Nanobody variants against a bacterial sugar ABC transporter substrate-binding protein

A strand glutamine, hydrogen bonded to the backbone of both CDR1 and CDR3 of a nanobody, marks this site on the target, a bacterial sugar ABC transporter substrate-binding protein. Nothing here rests on binding measurements: structures and outcomes are all predictions.

Target sequence: MTRMRGLWALLAMCVLGLQAAHAQQASYIVKPGDTLEISVWKEPDLQRQVLVRPDGAFSFPLVGEVDARGKTIADLNKLVAERLTKYISGAVVTVSVQEIKGNKIFVLGQVNRPGEFIVNPSVNIMQALSMAGGMTPFAATNDIIVLRGQGEKQTAMAFRYPEVVRGKRLETNIELIAGDIVVVP

Starting nanobody: EVQLLESGGGLVQPGGSLRLSCAASGFTYDAYFSSWVRQAPGKGPEWVSGIQYDGLNKYYARSVKGRFTISRDNSKNTLYLQMNSLRAEDTAVYYCARLDLDKGTFGAPGFLGYRGQGTLVTVSS

Predicted structure:
Amino acid sequence: MTRMRGLWALLAMCVLGLQAAHAQQASYIVKPGDTLEISVWKEPDLQRQVLVRPDGAFSFPLVGEVDARGKTIADLNKLVAERLTKYISGAVVTVSVQEIKGNKIFVLGQVNRPGEFIVNPSVNIMQALSMAGGMTPFAATNDIIVLRGQGEKQTAMAFRYPEVVRGKRLETNIELIAGDIVVVP
Amino acid sequence: EVQLLESGGGLVQPGGSLRLSCAASGFTYDAYFSSWVRQAPGKGPEWVSGIQYDGLNKYYARSVKGRFTISRDNSKNTLYLQMNSLRAEDTAVYYCARLDLDKGTFGAPGFLGYRGQGTLVTVSS
Repeated sequence: MTRMRGLWALLAMCVLGLQAAHAQQASYIVKPGDTLEISVWKEPDLQRQVLVRPDGAFSFPLVGEVDARGKTIADLNKLVAERLTKYISGAVVTVSVQEIKGNKIFVLGQVNRPGEFIVNPSVNIMQALSMAGGMTPFAATNDIIVLRGQGEKQTAMAFRYPEVVRGKRLETNIELIAGDIVVVP
Repeated sequence: EVQLLESGGGLVQPGGSLRLSCAASGFTYDAYFSSWVRQAPGKGPEWVSGIQYDGLNKYYARSVKGRFTISRDNSKNTLYLQMNSLRAEDTAVYYCARLDLDKGTFGAPGFLGYRGQGTLVTVSS
């Protein structure tokens, strides 16, 4: 009886854990490769899709170049509306994400296909290594690092491939974010 | 403007040693992971070694581990590579690099971002 109730509690905790993992994406930050739709109320000539370029910027009529790096949809809405004030009194702007394609990562070193990968949805380190065709026979699989940082600090995070494939240190198989560089020595 | 200037290359016999230096300027050096990348004639770039922004964690390619030592002096904005037990296959141009996604494809494929003009290391009898 006690073991069966413990198993139910363990299963319930697993289910709650999965729901918690899916629950929180409160503020989407726009990324290079995303397609946004921008419209201005009662201005049909100012409704269009824009591509967030690799430099993190996009162009919009009257407003010109907009730097979207590190900005939410709400930030961009406010920015575009403020700049349009010069031309349109009381502009009502709607910015929405049409397509999410902005997760760009790099895999380099001792892999079969080093290069740039655009991923949607995000991938973890094991998946990124697989997308790069796996590691070469010369790889130092115990010394893999992920370089992460945008504008403030760039740090390395260790990944111990032999441990992870044996079901250990699974927390180091982190989800990659845009700008991450996987280095396989 | 970001500038990286490598020095200390030269001709050395197998088994010999060299110490490379890289002077960094134009950015907050102690905020960044620093790397050495080398390129042998007719080959693609090879990442050799890297060091955490604070100098505590050091990383090496398998081909150089145990022979090369990376270090940094953040008070002088300088990166070092001590190369011992040099072999003919270590012959290459060595670049100091700051890997950067936004500059990711500038120049040659492989390692990307900011790098200097390099310093040539030749290991031969």

Numbering runs sequentially along each chain and follows no antibody scheme. The glutamine is target Q154, and its partners in the starting binder are A31, F33 and L99. Nearby, CDR2 lies against target K153, T155 and A156, while CDR3 covers target F106 and L108. From the framework, binder W47 rests on target V183 and P185, and binder K65 forms a salt bridge with target D143. Each round makes substitutions in the binder and is compared with the parent, the best design up to that point.

What does A31D do in CDR1? Predicted binding is weaker. The alanine sits against target K153 and shares a backbone hydrogen bond with Q154, whereas the aspartate variant cannot be placed reliably. An acid beside a lysine looks attractive, but where two backbones meet so closely there may be little room for a larger, charged group.

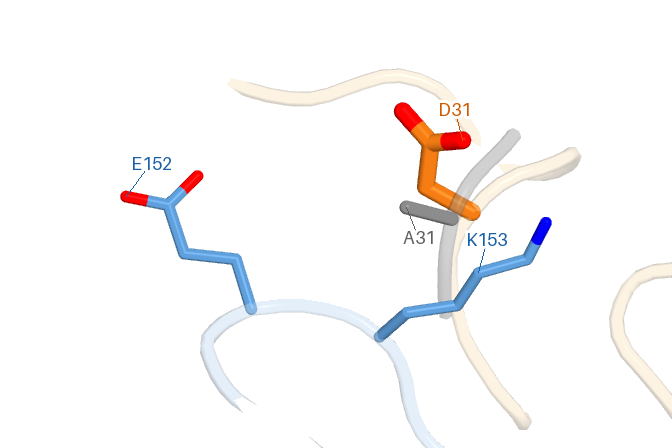
A31D beside target E152 and K153, with the old side chain gray, the new one orange and target residues blue. Each close-up shows one of several predicted models, with close polar atoms joined by dashes; the text follows the consensus of the predictions, so the two can differ.

Does P109G in CDR3 make a difference? Predicted binding is essentially unchanged, and the parent stays. The proline has no lasting contact with the target, and the glycine only grazes target P114. This part of the loop seems to accept either a rigid or a flexible residue.

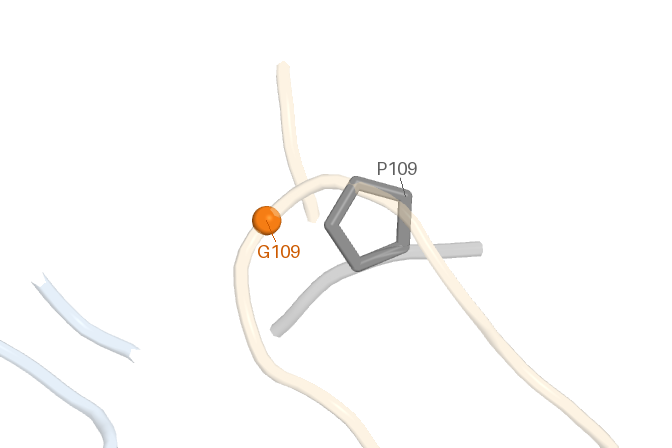
P109G, with no target residue close enough to be drawn.

How does F33Q/L101Y fare? It comes out behind in the prediction. Binder F33 lies across target I145, L147, Q154 and A156, and binder L101 meets target K104, F106 and G179; with both replaced, no dependable complex emerges. Glutamine is probably a poor cover for a largely nonpolar patch, and tyrosine is bulkier than leucine, but this round cannot separate their effects.

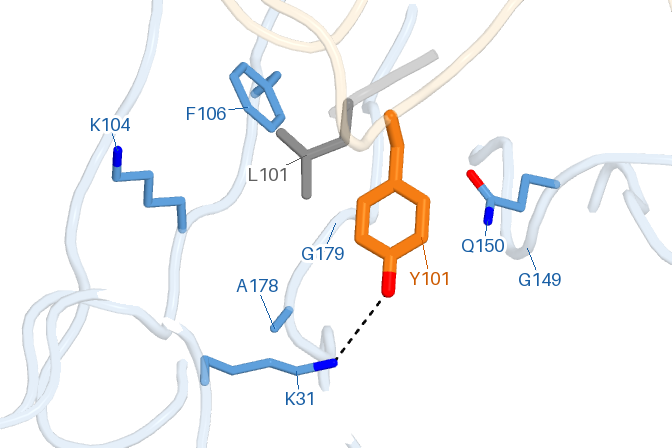
L101Y with nearby target residues, including K104, F106 and G179.

What follows from A31D/Q52E? The result is a predicted loss. In the parent, Q52 of CDR2 lies along target T155 and A156 and hydrogen bonds to the A156 backbone, while the variant has no settled position. Glutamate lacks the amide's ability to donate a hydrogen bond, which could matter here, though A31D alone is already enough for a loss.

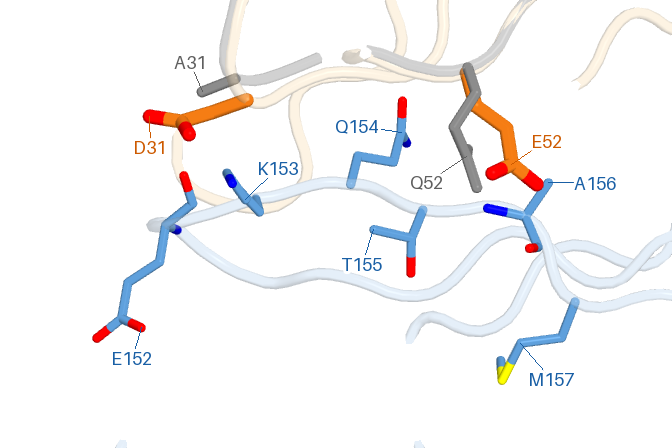
A31D/Q52E along the target stretch from E152 to M157.

Where does Y32K/L101I rank? Predicted binding is reduced. Binder Y32 only brushes target G151 and Q154, and binder L101 leans on target K104, F106 and G179. The variant's placement is too uncertain to show new contacts. Either the lost ring or the branch close to isoleucine's backbone might disturb the fit.

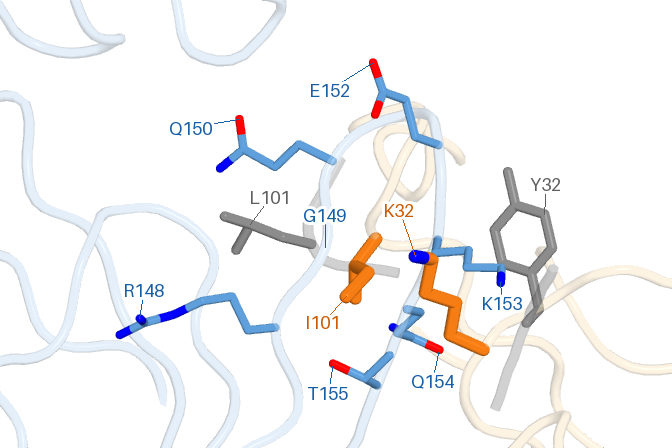
Y32K/L101I with target residues including R148, E152, K153 and Q154.

What is the effect of Y59L in CDR2? It is predicted to be harmful. The tyrosine covers target I145 and A156, and with leucine the nanobody no longer docks convincingly. Being nonpolar is apparently not enough, and the reach and flat face of the ring may be what suits this surface.

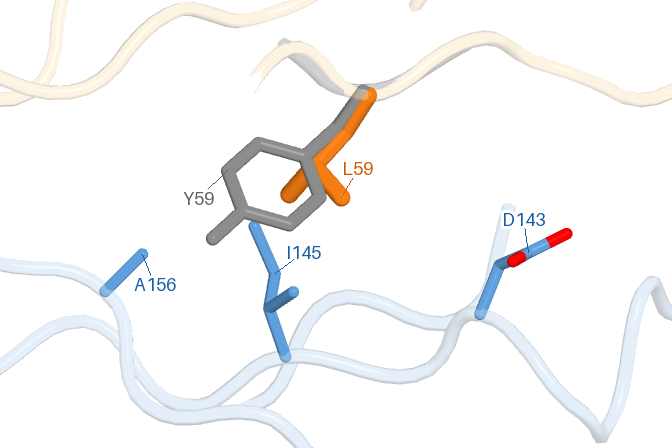
Y59L near target D143, I145 and A156.

How does P109G/L112I compare? It comes out ahead in the prediction and becomes the parent. Isoleucine keeps leucine's contact with target F106 and also reaches I181, while binder position 109 still has no steady partner. Elsewhere, binder Y32 gains a hydrogen bond to the backbone of target E152, and binder F33 stops packing against target Q154. Since P109G alone is neutral, the reshaped nonpolar side chain at 112 is the likelier cause, although the two may cooperate.

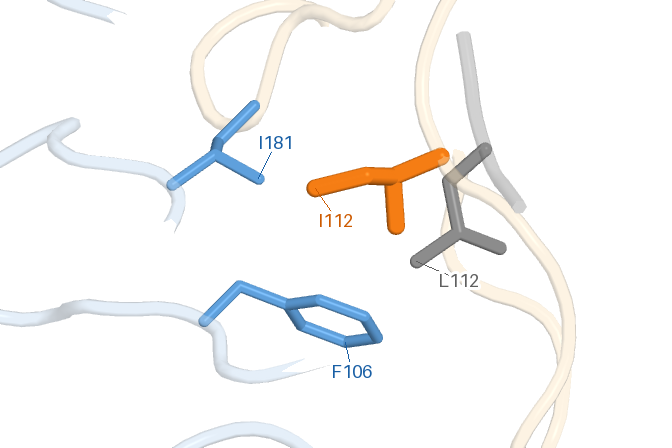
L112I beside target F106 and I181.

What happens with F33I/L99N? There is a large predicted loss. Binder F33 and L99 both press on target L147 and use their backbones to hydrogen bond with target Q154, and the variant finds no reliable pose. Shrinking one side chain and making the other polar plausibly strips the nonpolar packing around those bonds, but neither substitution can be blamed individually.

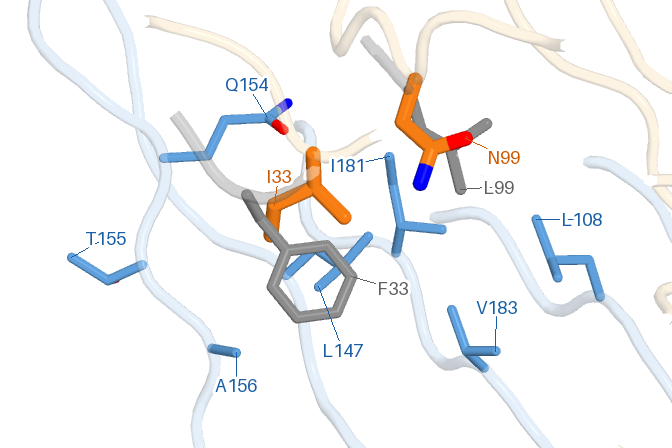
F33I/L99N among target residues including L108, L147, Q154 and A156.

How does A31D behave in the present parent? Predicted binding is much weaker. Once more an alanine that touches target K153 and pairs with the Q154 backbone gives way to an aspartate with no trustworthy placement. A loss in both backgrounds suggests that the difficulty belongs to aspartate at this position.

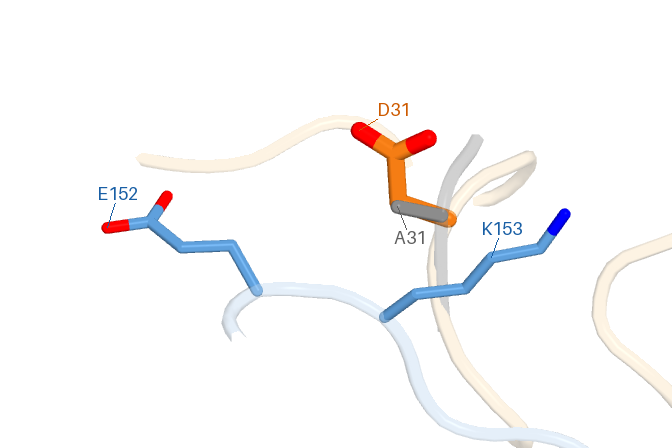
A31D next to target E152 and K153.

What does Q52F bring? It falls far behind in the prediction. Glutamine both packs against target T155 and A156 and bonds to the A156 backbone, whereas the phenylalanine variant yields no well-defined complex. The ring has no polar group to offer a strand backbone and may also be too bulky.

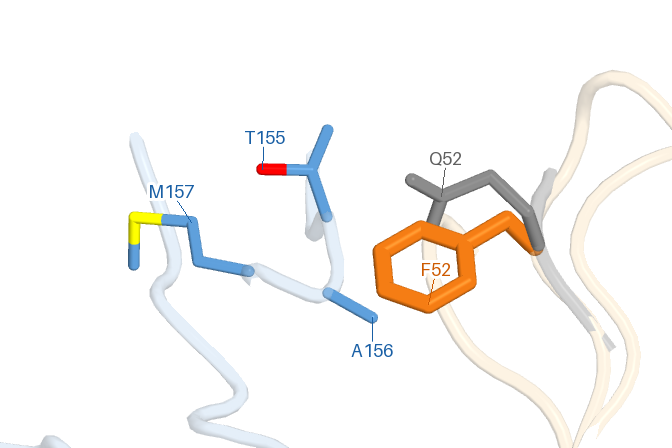
Q52F beside target T155, A156 and M157.

Does Y29F in CDR1 make a difference? Predicted binding is improved, and the substitution is carried forward. Neither ring makes steady contact with the target, and the hydrogen bond from binder Y32 to target E152 disappears, so the contacts do not explain the gain. Removing the hydroxyl might change how CDR1 settles against the rest of the nanobody.

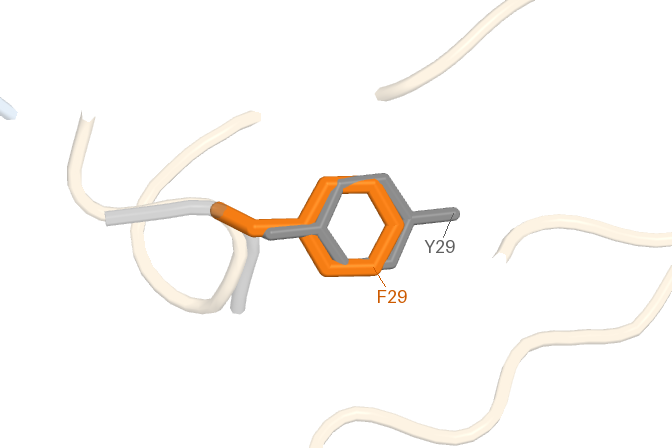
Y29F, with no target residue near enough to appear.

What comes of the charge reversal K103E in CDR3? It is predicted to be very harmful. Neither the lysine nor the glutamate holds on to any target residue, which leaves the result unexplained by contacts. An effect on loop shape or longer-range electrostatics is possible.

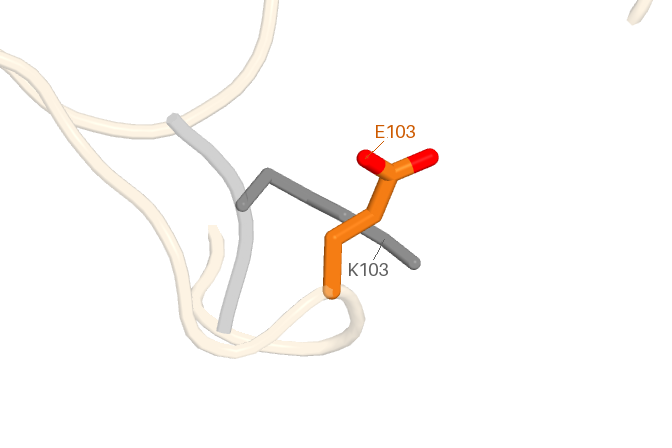
K103E, with no target residue within drawing range.

How does L101Y fare by itself? Predicted binding is weaker. Leucine touches target K104, I105, F106 and G179, while tyrosine keeps only F106 and G179. The larger residue thus covers less of the site, suggesting that a compact aliphatic shape fits here better than a long, flat ring.

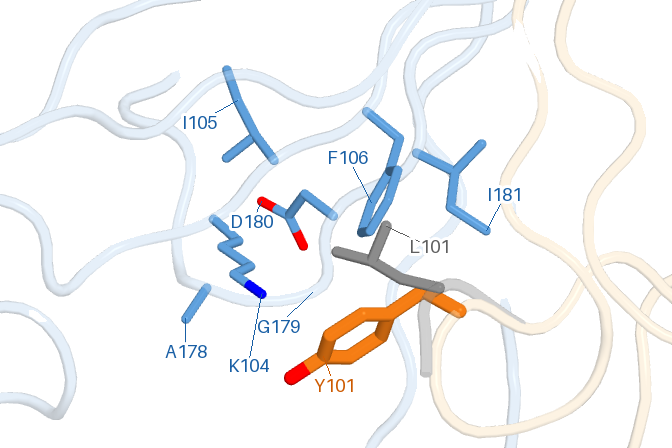
L101Y with target residues including K104, I105, F106 and G179.

What happens with K103E/G107S? The pair gives a predicted gain and becomes the parent. Where the lysine had no partner, binder E103 now forms a salt bridge with target K101, though neither residue at binder position 107 makes steady contact. Binder L99 also gains packing against target L108, and binder F33 gains a backbone hydrogen bond to target Q154. Because K103E alone is a large loss in the same parent, the charge cannot take the credit by itself. Serine, less flexible than glycine, may hold CDR3 in a shape that lets the glutamate reach the lysine, but G107S is not tested alone.

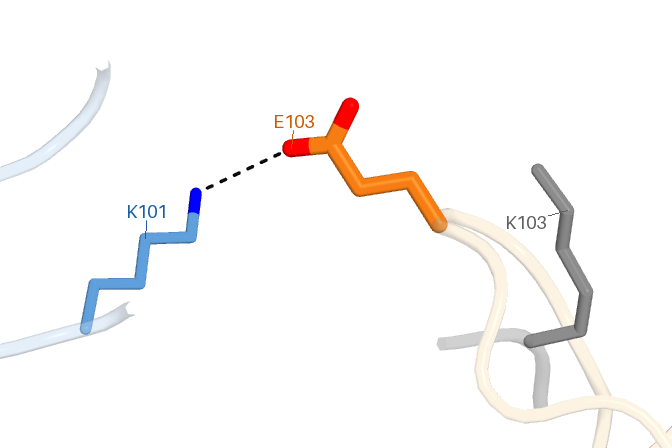
K103E and target K101.

Where does D100M/F111V rank? It comes out far behind in the prediction. Methionine, like aspartate, only skims target I181, and valine loses the phenylalanine's light touch on target F106. The recently gained contacts of binder L99 and F33 vanish, even as binder Y32 settles against target E152 and binder F33 against target Q154. One or both replaced residues may support the shape of CDR3 despite scarcely meeting the target.

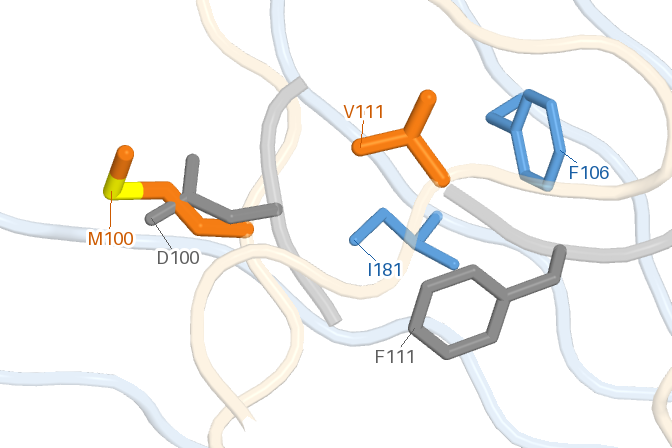
D100M/F111V near target F106 and I181.

What does Y32S/L99Y do? Predicted binding is sharply reduced. In the parent, Y32 rests on target Q154, and L99 fits against target L108 and L147 while its backbone bonds to Q154. The variant cannot be positioned with confidence. Serine may leave a gap and tyrosine may crowd the leucine's place, but their shares are unknown.

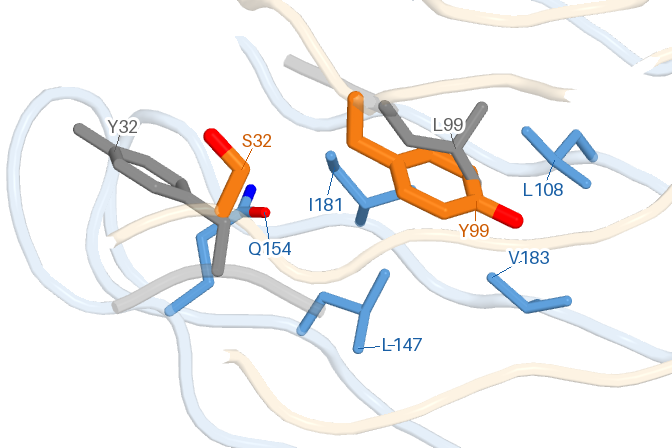
Y32S/L99Y with target L108, L147, Q154, I181 and V183.

How does Q52M/L99Y compare? It brings a large predicted loss. No reliable pose replaces the parent's contacts with target T155, A156, L108 and L147, and methionine is ill equipped to reproduce glutamine's hydrogen bond. Two large losses sharing L99Y cast suspicion on the tyrosine, although each includes another plausible cause.

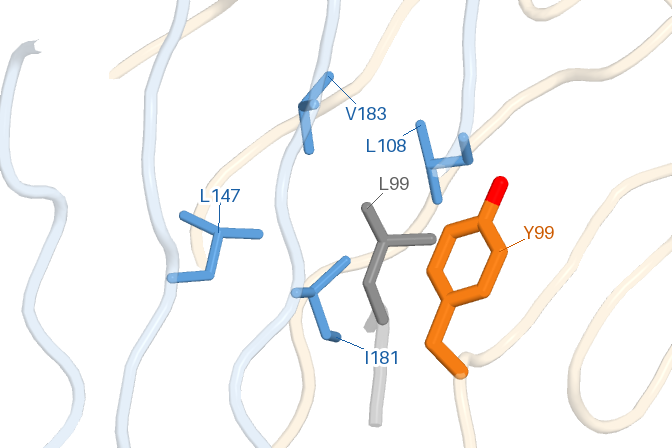
L99Y among target L108, L147, I181 and V183.

What follows from L101I/I112R? Predicted binding is far weaker. Binder L101 spans target K104, I105, F106, G179 and I181, and binder I112 also leans on F106; the variant has no clear docking position. Arginine puts a charge against a nonpolar patch, and isoleucine may fit differently from leucine, so either could contribute.

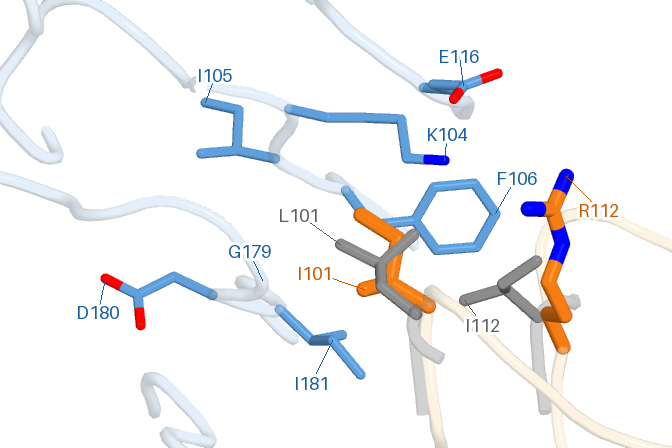
L101I/I112R with target residues including K104, F106, E116 and I181.

The best design of the series carries Y29F/K103E/G107S/P109G/L112I. It comes out far ahead of the start in the prediction, and its interface is modelled with confidence.

Its sequence: EVQLLESGGGLVQPGGSLRLSCAASGFTFDAYFSSWVRQAPGKGPEWVSGIQYDGLNKYYARSVKGRFTISRDNSKNTLYLQMNSLRAEDTAVYYCARLDLDEGTFSAGGFIGYRGQGTLVTVSS

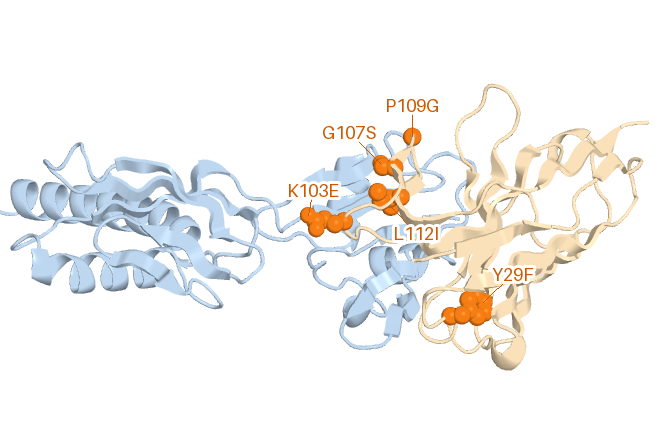
The whole final complex, with the target pale blue, the binder pale orange and side chains that differ from the start as orange spheres.

The predictions favor a binder that follows the target strand from K153 to A156. Binder A31, F33 and L99 supply backbone hydrogen bonds to target Q154, binder Q52 offers an amide to the backbone of target A156, and binder Y53 lies over target K153 and T155. A small side chain appears to suit position 31.

Beside that strand, they favor nonpolar cover of a particular shape: aromatic F33 and Y59 over target I145 and A156, leucine at 99 against target L108 and L147, and leucine at 101 with isoleucine at 112 around target F106. Binder E103 pairs with target K101, but is favored only in the company of S107. The framework also takes part, though no round varies it: W47 meets target L108, V183 and P185, R62 meets target P137 and F138, and K65 pairs with target D143.

The single substitutions to avoid, by these predictions, are A31D, Q52F, Y59L, L101Y and unaccompanied K103E. Pairs that replace binder F33 or L99 are also disfavored, as are those containing L101I and the pair D100M/F111V. Loop residues with little or no target contact deserve care too, since changing them can move predicted binding in either direction.